Interviewer: What is the target, and where is its site?

Designer: It is a bacterial DUF5615 domain-containing protein. The site spans helices, a strand and nearby loops, mixing hydrophobic side chains with arginines. All structures and outcomes here are computed predictions, not measurements.

Interviewer: The target sequence is: MVKLKLHLDADTSSKSLHSALVSQGHDVTRTPNDWVPLDASDETQLLRATAHGRCIFTFNIRDFIVLAQQYPQHGGIILAAQNSWSLSDLITALDSLLSQAEAADWVGQVDWLNRWRK

The starting antibody Fv is: VH: QVQLQQSGPRLVRPSQTLSLTCAISGDSIKGLPRIWSWIRQSPSRGLEWLGRTSYGVKWRNDYAVSVKSRITVNPDTSRNQFTLQLNSVTPEDTALYYCARDLGFSSYPGVTFEYWGQGTLVTVSS VL: QSALTQPASVSGSPGQSITISCTGTSSDIGRSDDVSWYQQHPDKAPKVLLYEVSKRPSGVSSRFSGSKSGNTASLTISGLQAEDQADYHCSSPDDNDLAVFGGGTKLTVL

Predicted structure:
Amino acid sequence: MVKLKLHLDADTSSKSLHSALVSQGHDVTRTPNDWVPLDASDETQLLRATAHGRCIFTFNIRDFIVLAQQYPQHGGIILAAQNSWSLSDLITALDSLLSQAEAADWVGQVDWLNRWRK
Amino acid sequence: QVQLQQSGPRLVRPSQTLSLTCAISGDSIKGLPRIWSWIRQSPSRGLEWLGRTSYGVKWRNDYAVSVKSRITVNPDTSRNQFTLQLNSVTPEDTALYYCARDLGFSSYPGVTFEYWGQGTLVTVSS
Amino acid sequence: QSALTQPASVSGSPGQSITISCTGTSSDIGRSDDVSWYQQHPDKAPKVLLYEVSKRPSGVSSRFSGSKSGNTASLTISGLQAEDQADYHCSSPDDNDLAVFGGGTKLTVL
């Protein structure tokens, strides 16, 4: 079974969030990197994360719902409202999610981080 | 456009199971993001959220503490509908029952109800 | 039992502004910016007026506005009209991400 790999899009790409999740043993990348530039469109970020076998975490709820409909075979999308989450709550919920998640279960799936909030 | 059509018995005897159905037209029960709730209303308690079923990585159900030992909400994807079962009813369960769909693009899923069924008044008496 | 407190009734004259309060705790209204408001006319299902404290769905008049401070949210109706006579309900997520409603407010337009 393959654990879910995560990509933080440009709006979620906090150094603190990334470092915390990596220190907890999760495979996490962030925009920008060597395969996605900072100014990449939401579409480019989704498609490149998918091509790297990664689920994407985003605050851009409406645009990614539209993209999920356009690309039903995406690598997975996790949604959250930026104003509803502290950094510590994001770390706790994403740690819970990633600790349980298998990559195959997330193909083409969109879900809210709230389902993993304690 | 999106419409929620309710059906089910309007009179239920105490200790029996209350069962209601909400048929969805103009939308898919698995449409993203979709969260489907049951809410009831009585003069003494006002509006009371009872429970929901939602589709994501998997189906998930959440229930209000006050009813969670007696309630089940089930999706039926083949018929594009969802149901409420409330077991062991008493006269305190007499209420106007609504099904509802979440707003779909709000920042907090499952707590804002954009589409409502027509309502079903269920009376629990012997 | 209602988790959120609303006044049982309010009244106003046509053309006036009125405000309906919805008071909760730090575990619900004080915790998030996801307060919703519903209008309910007699024998009708509730209709959403506001979500996320102050956002209006398409088709809702700008006469309806919302705000929040601490544990209290407010719905303001400006330029009261006869058709505004209805019940008004507030809602919020609680600390388990479940919806809780206020007790409702009956608005009478004099």

Numbering is sequential along each chain. Binder residues carry VH or VL, and unlabelled ones are the target's. Each candidate builds on the reference, the best design so far.

Take VH Y55→S/R60→S. The tyrosine grazes Q109 and R115; the arginine lies against R115 and hydrogen-bonds to its backbone. Is this candidate a stronger binder than the start?

Designer: Yes, predicted stronger, so it becomes the reference. Both serines hydrogen-bond to R115, VH S55 through its backbone. Removing a positive charge beside R115 probably helps, though neither mutation is isolated.

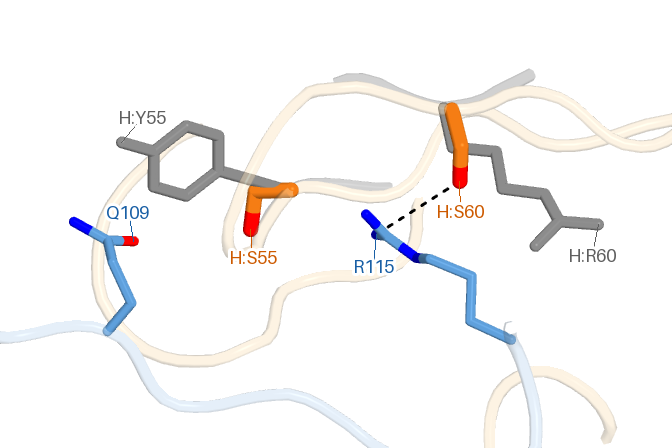
VH Y55→S/R60→S beside Q109 and R115, with old side chains gray, new ones orange and target residues blue. Dashes in these pictures mark polar contacts in a single prediction; the description keeps to bonds found in a majority of the models.

Interviewer: In VH S107→E/P109→V/VL S32→R, both serines touch the target lightly, while the proline rests on W112 and N114. Is binding better, or not?

Designer: Not. It's predicted worse. The glutamate hydrogen-bonds to S84 and N114, but the other replacements make no steady contact. Losing the proline's packing and bonds to R117 may explain it.

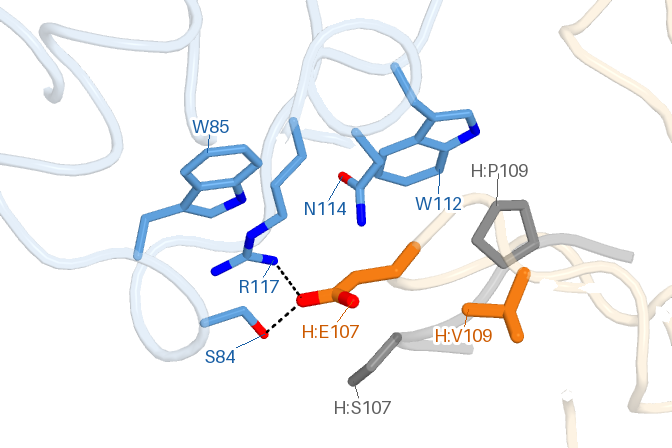
VH S107→E/P109→V near S84, W112 and N114, with the old binder overlaid on the new pose.

Interviewer: Consider VH G56→K/K58→S/S107→T. The glycine skims the strand, the lysine's backbone bonds to R115, and the serine grazes W112. Characterise the outcome.

Designer: Greatly impaired binding is predicted. No reliable pose emerges, so contacts cannot explain it.

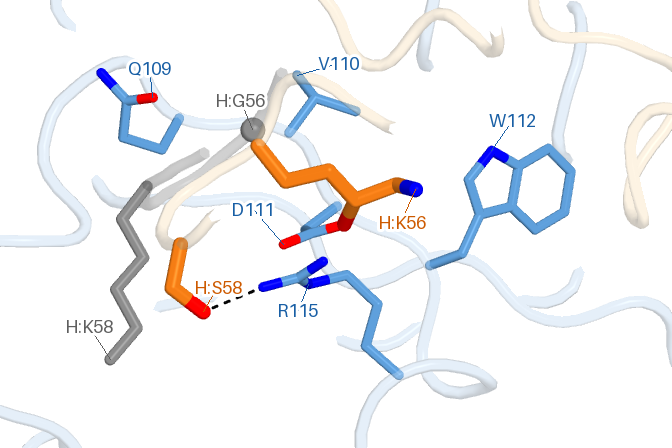
VH G56→K/K58→S near Q109, V110, D111 and R115.

Interviewer: In VH I29→N/S54→Q/G104→L, the isoleucine has no steady contact, the serine's backbone bonds to R115, and the glycine brushes I65 and W112. Would this outcompete the reference?

Designer: Yes, the prediction suggests it would, and it becomes the reference. The glutamine lies against R115, and VH F105 gains packing with I65. That added packing may matter, since the leucine only grazes I65 and the asparagine stays uninvolved.

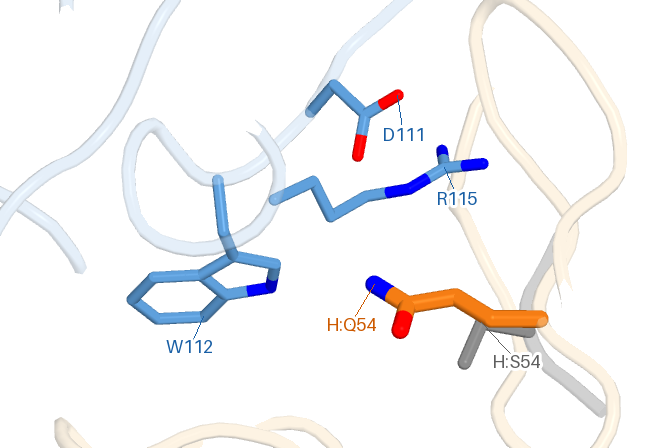
VH S54→Q beside D111, W112 and R115.

Interviewer: Take VH P33→I/V57→P/Y108→S. The proline touches V110, the valine D105, W106, D111 and W116, and the tyrosine A81 and N83. Tighter, looser or the same?

Designer: Tighter, as modelled, making this the reference. VH I33 spans I65 and V110, while VH P57 nestles against D105, W106, Q109 and D111. VH S108 makes little contact, but VH I35 now reaches W112 and VH Q54 hydrogen-bonds to D111. Isoleucine plausibly suits the hydrophobic patch, and proline may stiffen its loop.

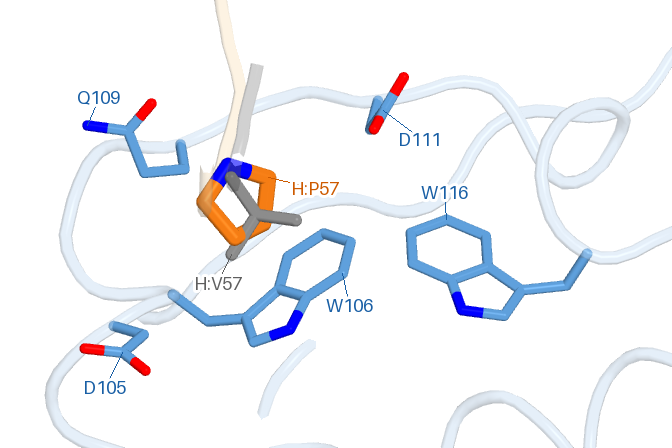
VH V57→P among D105, W106, Q109 and D111.

Interviewer: In VH S107→M/P109→N/VL R31→Q, the serine grazes A81, the proline rests on W112, and the arginine sits near R117. Is the change neutral?

Designer: No, it's predicted to be very detrimental. Methionine packs against A81, but VH positions 35 and 109 lose their hold on W112, probably outweighing any relief of charge repulsion.

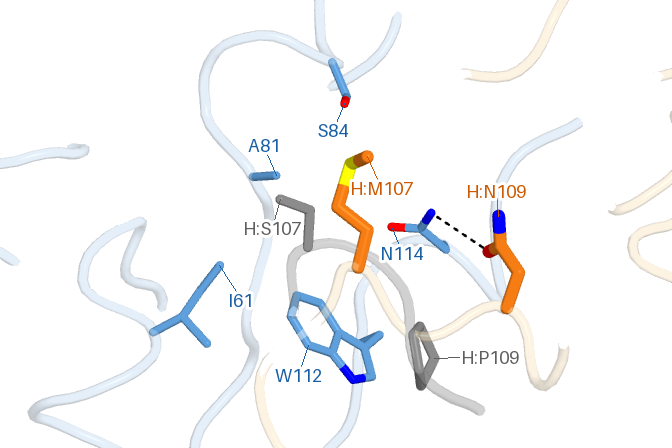
VH S107→M/P109→N near A81, W112 and N114.

Interviewer: VH P57→K/S107→E replaces the proline against W106 and the serine skimming A81. Is this a stronger binder?

Designer: No, predicted far weaker. Glutamate reaches A81, but lysine only brushes Q109, and VH S60 loses R115. The lost packing around W106 is a likely cause.

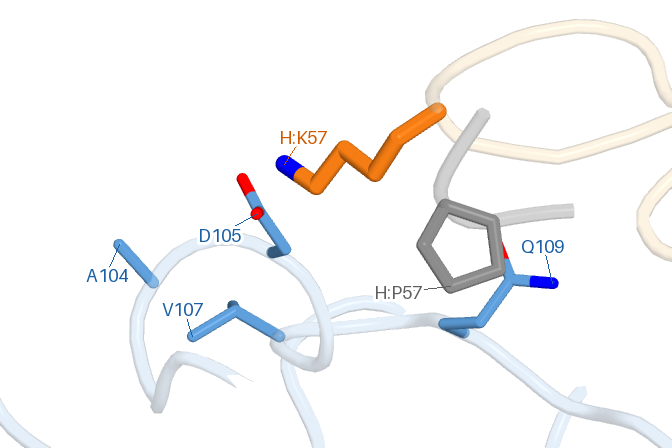
VH P57→K near D105 and Q109, with the old binder overlaid on the new pose.

Interviewer: VH I33→P/Q54→S/P57→V restores starting residues. Currently the isoleucine covers I65 and V110, the glutamine bonds to D111 and R115, and the proline meets W106. Is binding better?

Designer: No, it's computed to be worse. VH P33 meets V110 and W112 but misses I65, the serine lacks the glutamine's hydrogen bonds, and the valine keeps W106 but misses D105. The replaced trio seems to fit better collectively.

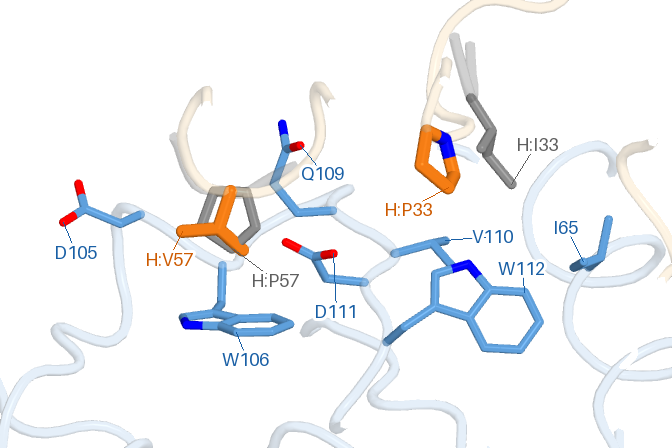
VH I33→P/P57→V near I65, D105, W106 and V110.

Interviewer: In VH P57→G/P109→M/VL Y51→W, the prolines rest on W106 and W112 respectively, and the framework tyrosine hydrogen-bonds to R62. How would you characterise the result?

Designer: Severely impaired binding, by prediction. Methionine covers W112 and R115, but glycine hardly touches the target and tryptophan loses R62. Glycine may also leave the loop too flexible.

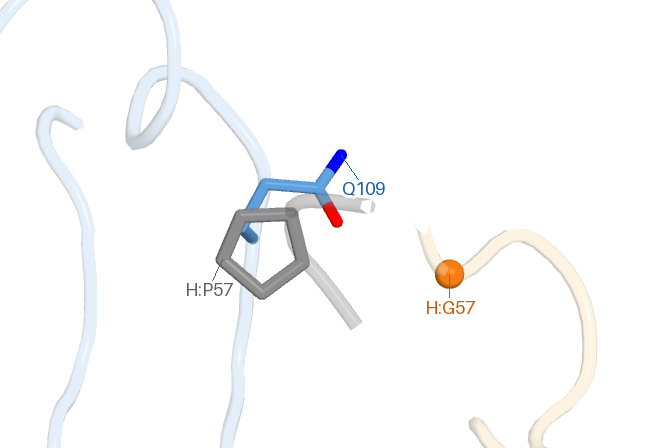
VH P57→G near Q109, with the old binder overlaid on the new pose.

Interviewer: VH P57→R/F105→N/VL Y51→D changes the proline at W106, the phenylalanine on R62 and I65, and the tyrosine bonded to R62. Would it outcompete the reference?

Designer: No, it is expected to lose badly. Arginine contacts D105 and Q109, and asparagine keeps R62, but aspartate has no steady partner. Giving up hydrophobic contact with W106 and I65 probably hurts.

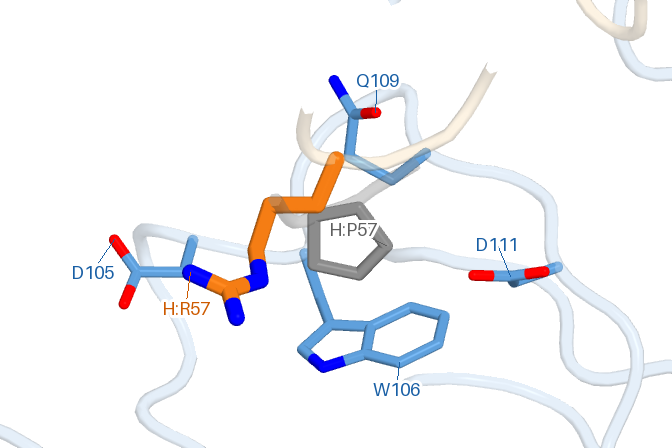
VH P57→R among D105, W106, Q109 and D111.

Interviewer: In VH N29→Y/P109→W, the asparagine brushes Q69 and the proline sits on W112. Your verdict?

Designer: Looser, in the prediction. Tyrosine packs against Q69, and tryptophan against W112, N114 and R115, so the contacts don't explain the loss.

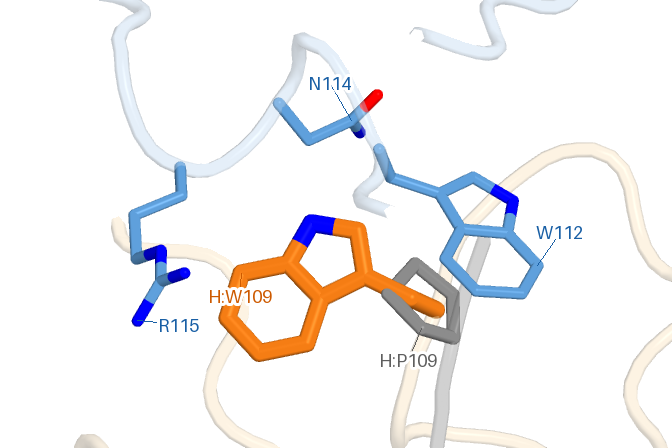
VH P109→W beside W112, N114 and R115.

Interviewer: VH G56→Y/P109→F replaces the glycine skimming Q109 and V110 and the proline on W112. Is that neutral?

Designer: No, it's modelled as highly detrimental, with no dependable pose. The aromatic rings may lack room, but that is conjecture.

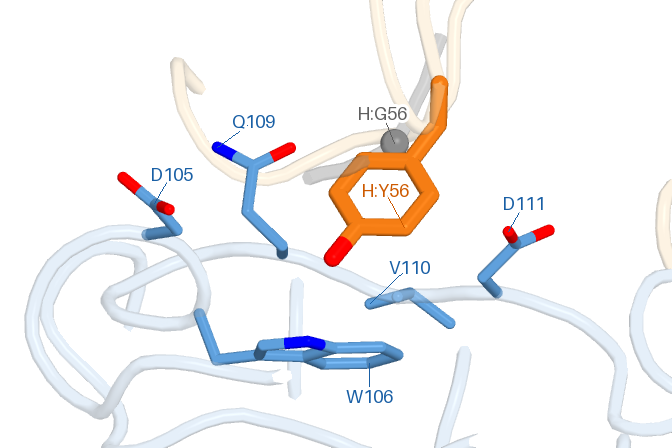
VH G56→Y near W106, Q109 and V110.

Interviewer: In VH L32→E/L104→W/P109→I, the first leucine grazes P72, the second I61, I65 and W112, and the proline meets W112. Is this binder stronger?

Designer: No, predicted much weaker. Glutamate only brushes Q69, and isoleucine keeps W112. Tryptophan gains I65 as VH F105 loses it, suggesting competition for that surface.

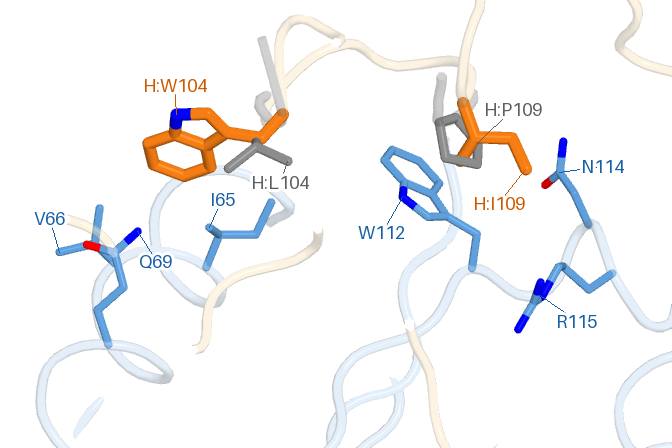
VH L104→W/P109→I near I65, Q69 and W112.

Interviewer: VH S55→A/P57→Q changes the serine grazing V110 and the proline against D105 and W106. Better, or not?

Designer: Not. It's predicted far worse, although glutamine keeps both contacts and adds hydrogen bonds. Alanine contributes little contact, and VH I33 loses I65. A change in loop shape may be responsible.

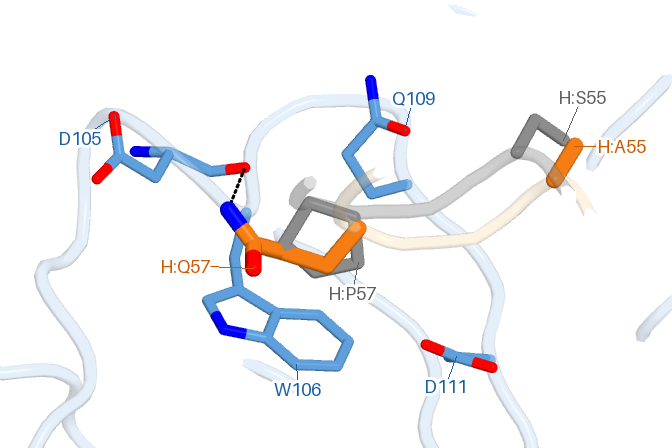
VH S55→A/P57→Q near D105, W106 and D111.

Interviewer: In VH P57→T/S108→K/VL D97→S, the proline meets W106 and its neighbours, the serine skims W112 and N114, and the aspartate hydrogen-bonds to N114. Characterise the binding.

Designer: Sharply impaired, as computed. Threonine holds only W106, lysine grazes N114, and VL S97 loses the hydrogen bond. Those losses probably add up.

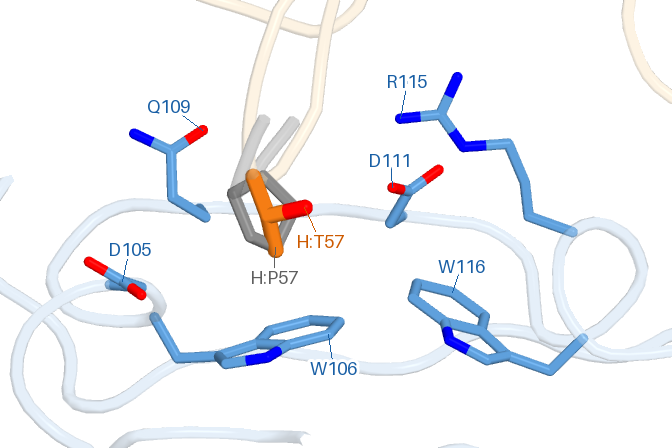
VH P57→T among D105, W106, Q109 and D111.

Interviewer: VH K30→R/P109→D replaces the lysine against Q69 and the proline on W112. Would it beat the reference for the target?

Designer: No, it is predicted to lose heavily. Arginine only brushes Q69, while aspartate bonds to N114 and leaves W112. A carboxylate probably suits that aromatic surface poorly.

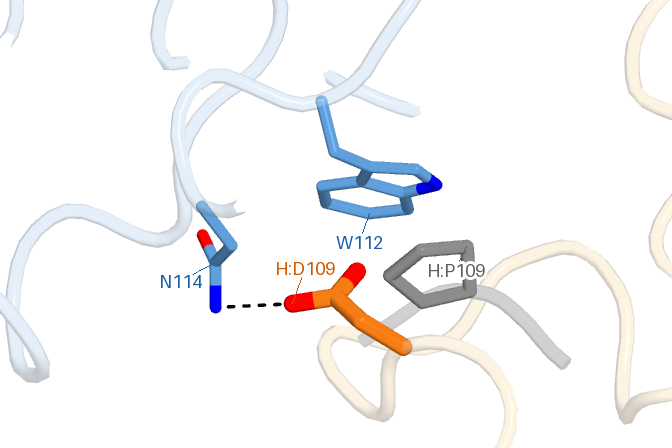
VH P109→D beside W112 and N114.

Interviewer: In VH S108→D/VL D97→E, the serine grazes W112 and N114, and the aspartate bonds to N114. Tighter, looser or the same?

Designer: Predicted looser. Both new residues hydrogen-bond to N114, and glutamate forms a salt bridge with R117. Those contacts don't account for it, though stripping water from the charges could be costly.

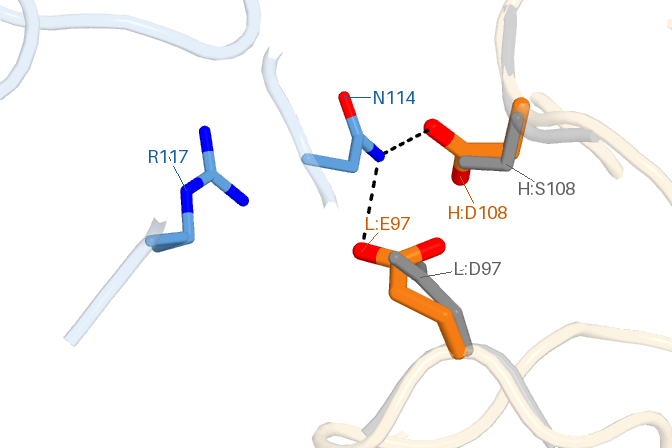
VH S108→D/VL D97→E beside N114 and R117.

Interviewer: Which design is best overall?

Designer: The one carrying VH I29→N/P33→I/S54→Q/Y55→S/V57→P/R60→S/G104→L/Y108→S. It has a confidently modelled interface and is predicted to bind far better than the start.

Its sequence is: VH: QVQLQQSGPRLVRPSQTLSLTCAISGDSNKGLIRIWSWIRQSPSRGLEWLGRTQSGPKWSNDYAVSVKSRITVNPDTSRNQFTLQLNSVTPEDTALYYCARDLLFSSSPGVTFEYWGQGTLVTVSS VL: QSALTQPASVSGSPGQSITISCTGTSSDIGRSDDVSWYQQHPDKAPKVLLYEVSKRPSGVSSRFSGSKSGNTASLTISGLQAEDQADYHCSSPDDNDLAVFGGGTKLTVL

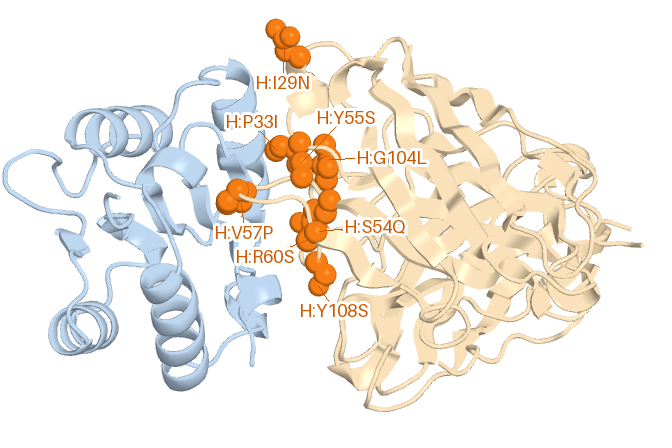
The final complex, with the target pale blue, the binder pale orange and side chains differing from the start as orange spheres.

Interviewer: What does this target want from a binder?

Designer: The predictions favor hydrophobic packing from all three heavy-chain loops: VH I33 on I65 and V110, VH P57 against W106, VH F105 on R62 and I65, and VH I35 and VH P109 on W112. Around R115 they favor polar or acidic partners over another arginine, with VH Q54 and VH S60 supplying hydrogen bonds and VH D62 a salt bridge. VL Y51 and VL D97 add hydrogen bonds to R62 and N114 respectively.

They disfavor replacing either proline or enlarging VH G56, although those mutations always come with others, so individual blame is uncertain. Extra bulk or an added salt bridge does not guarantee better predicted binding.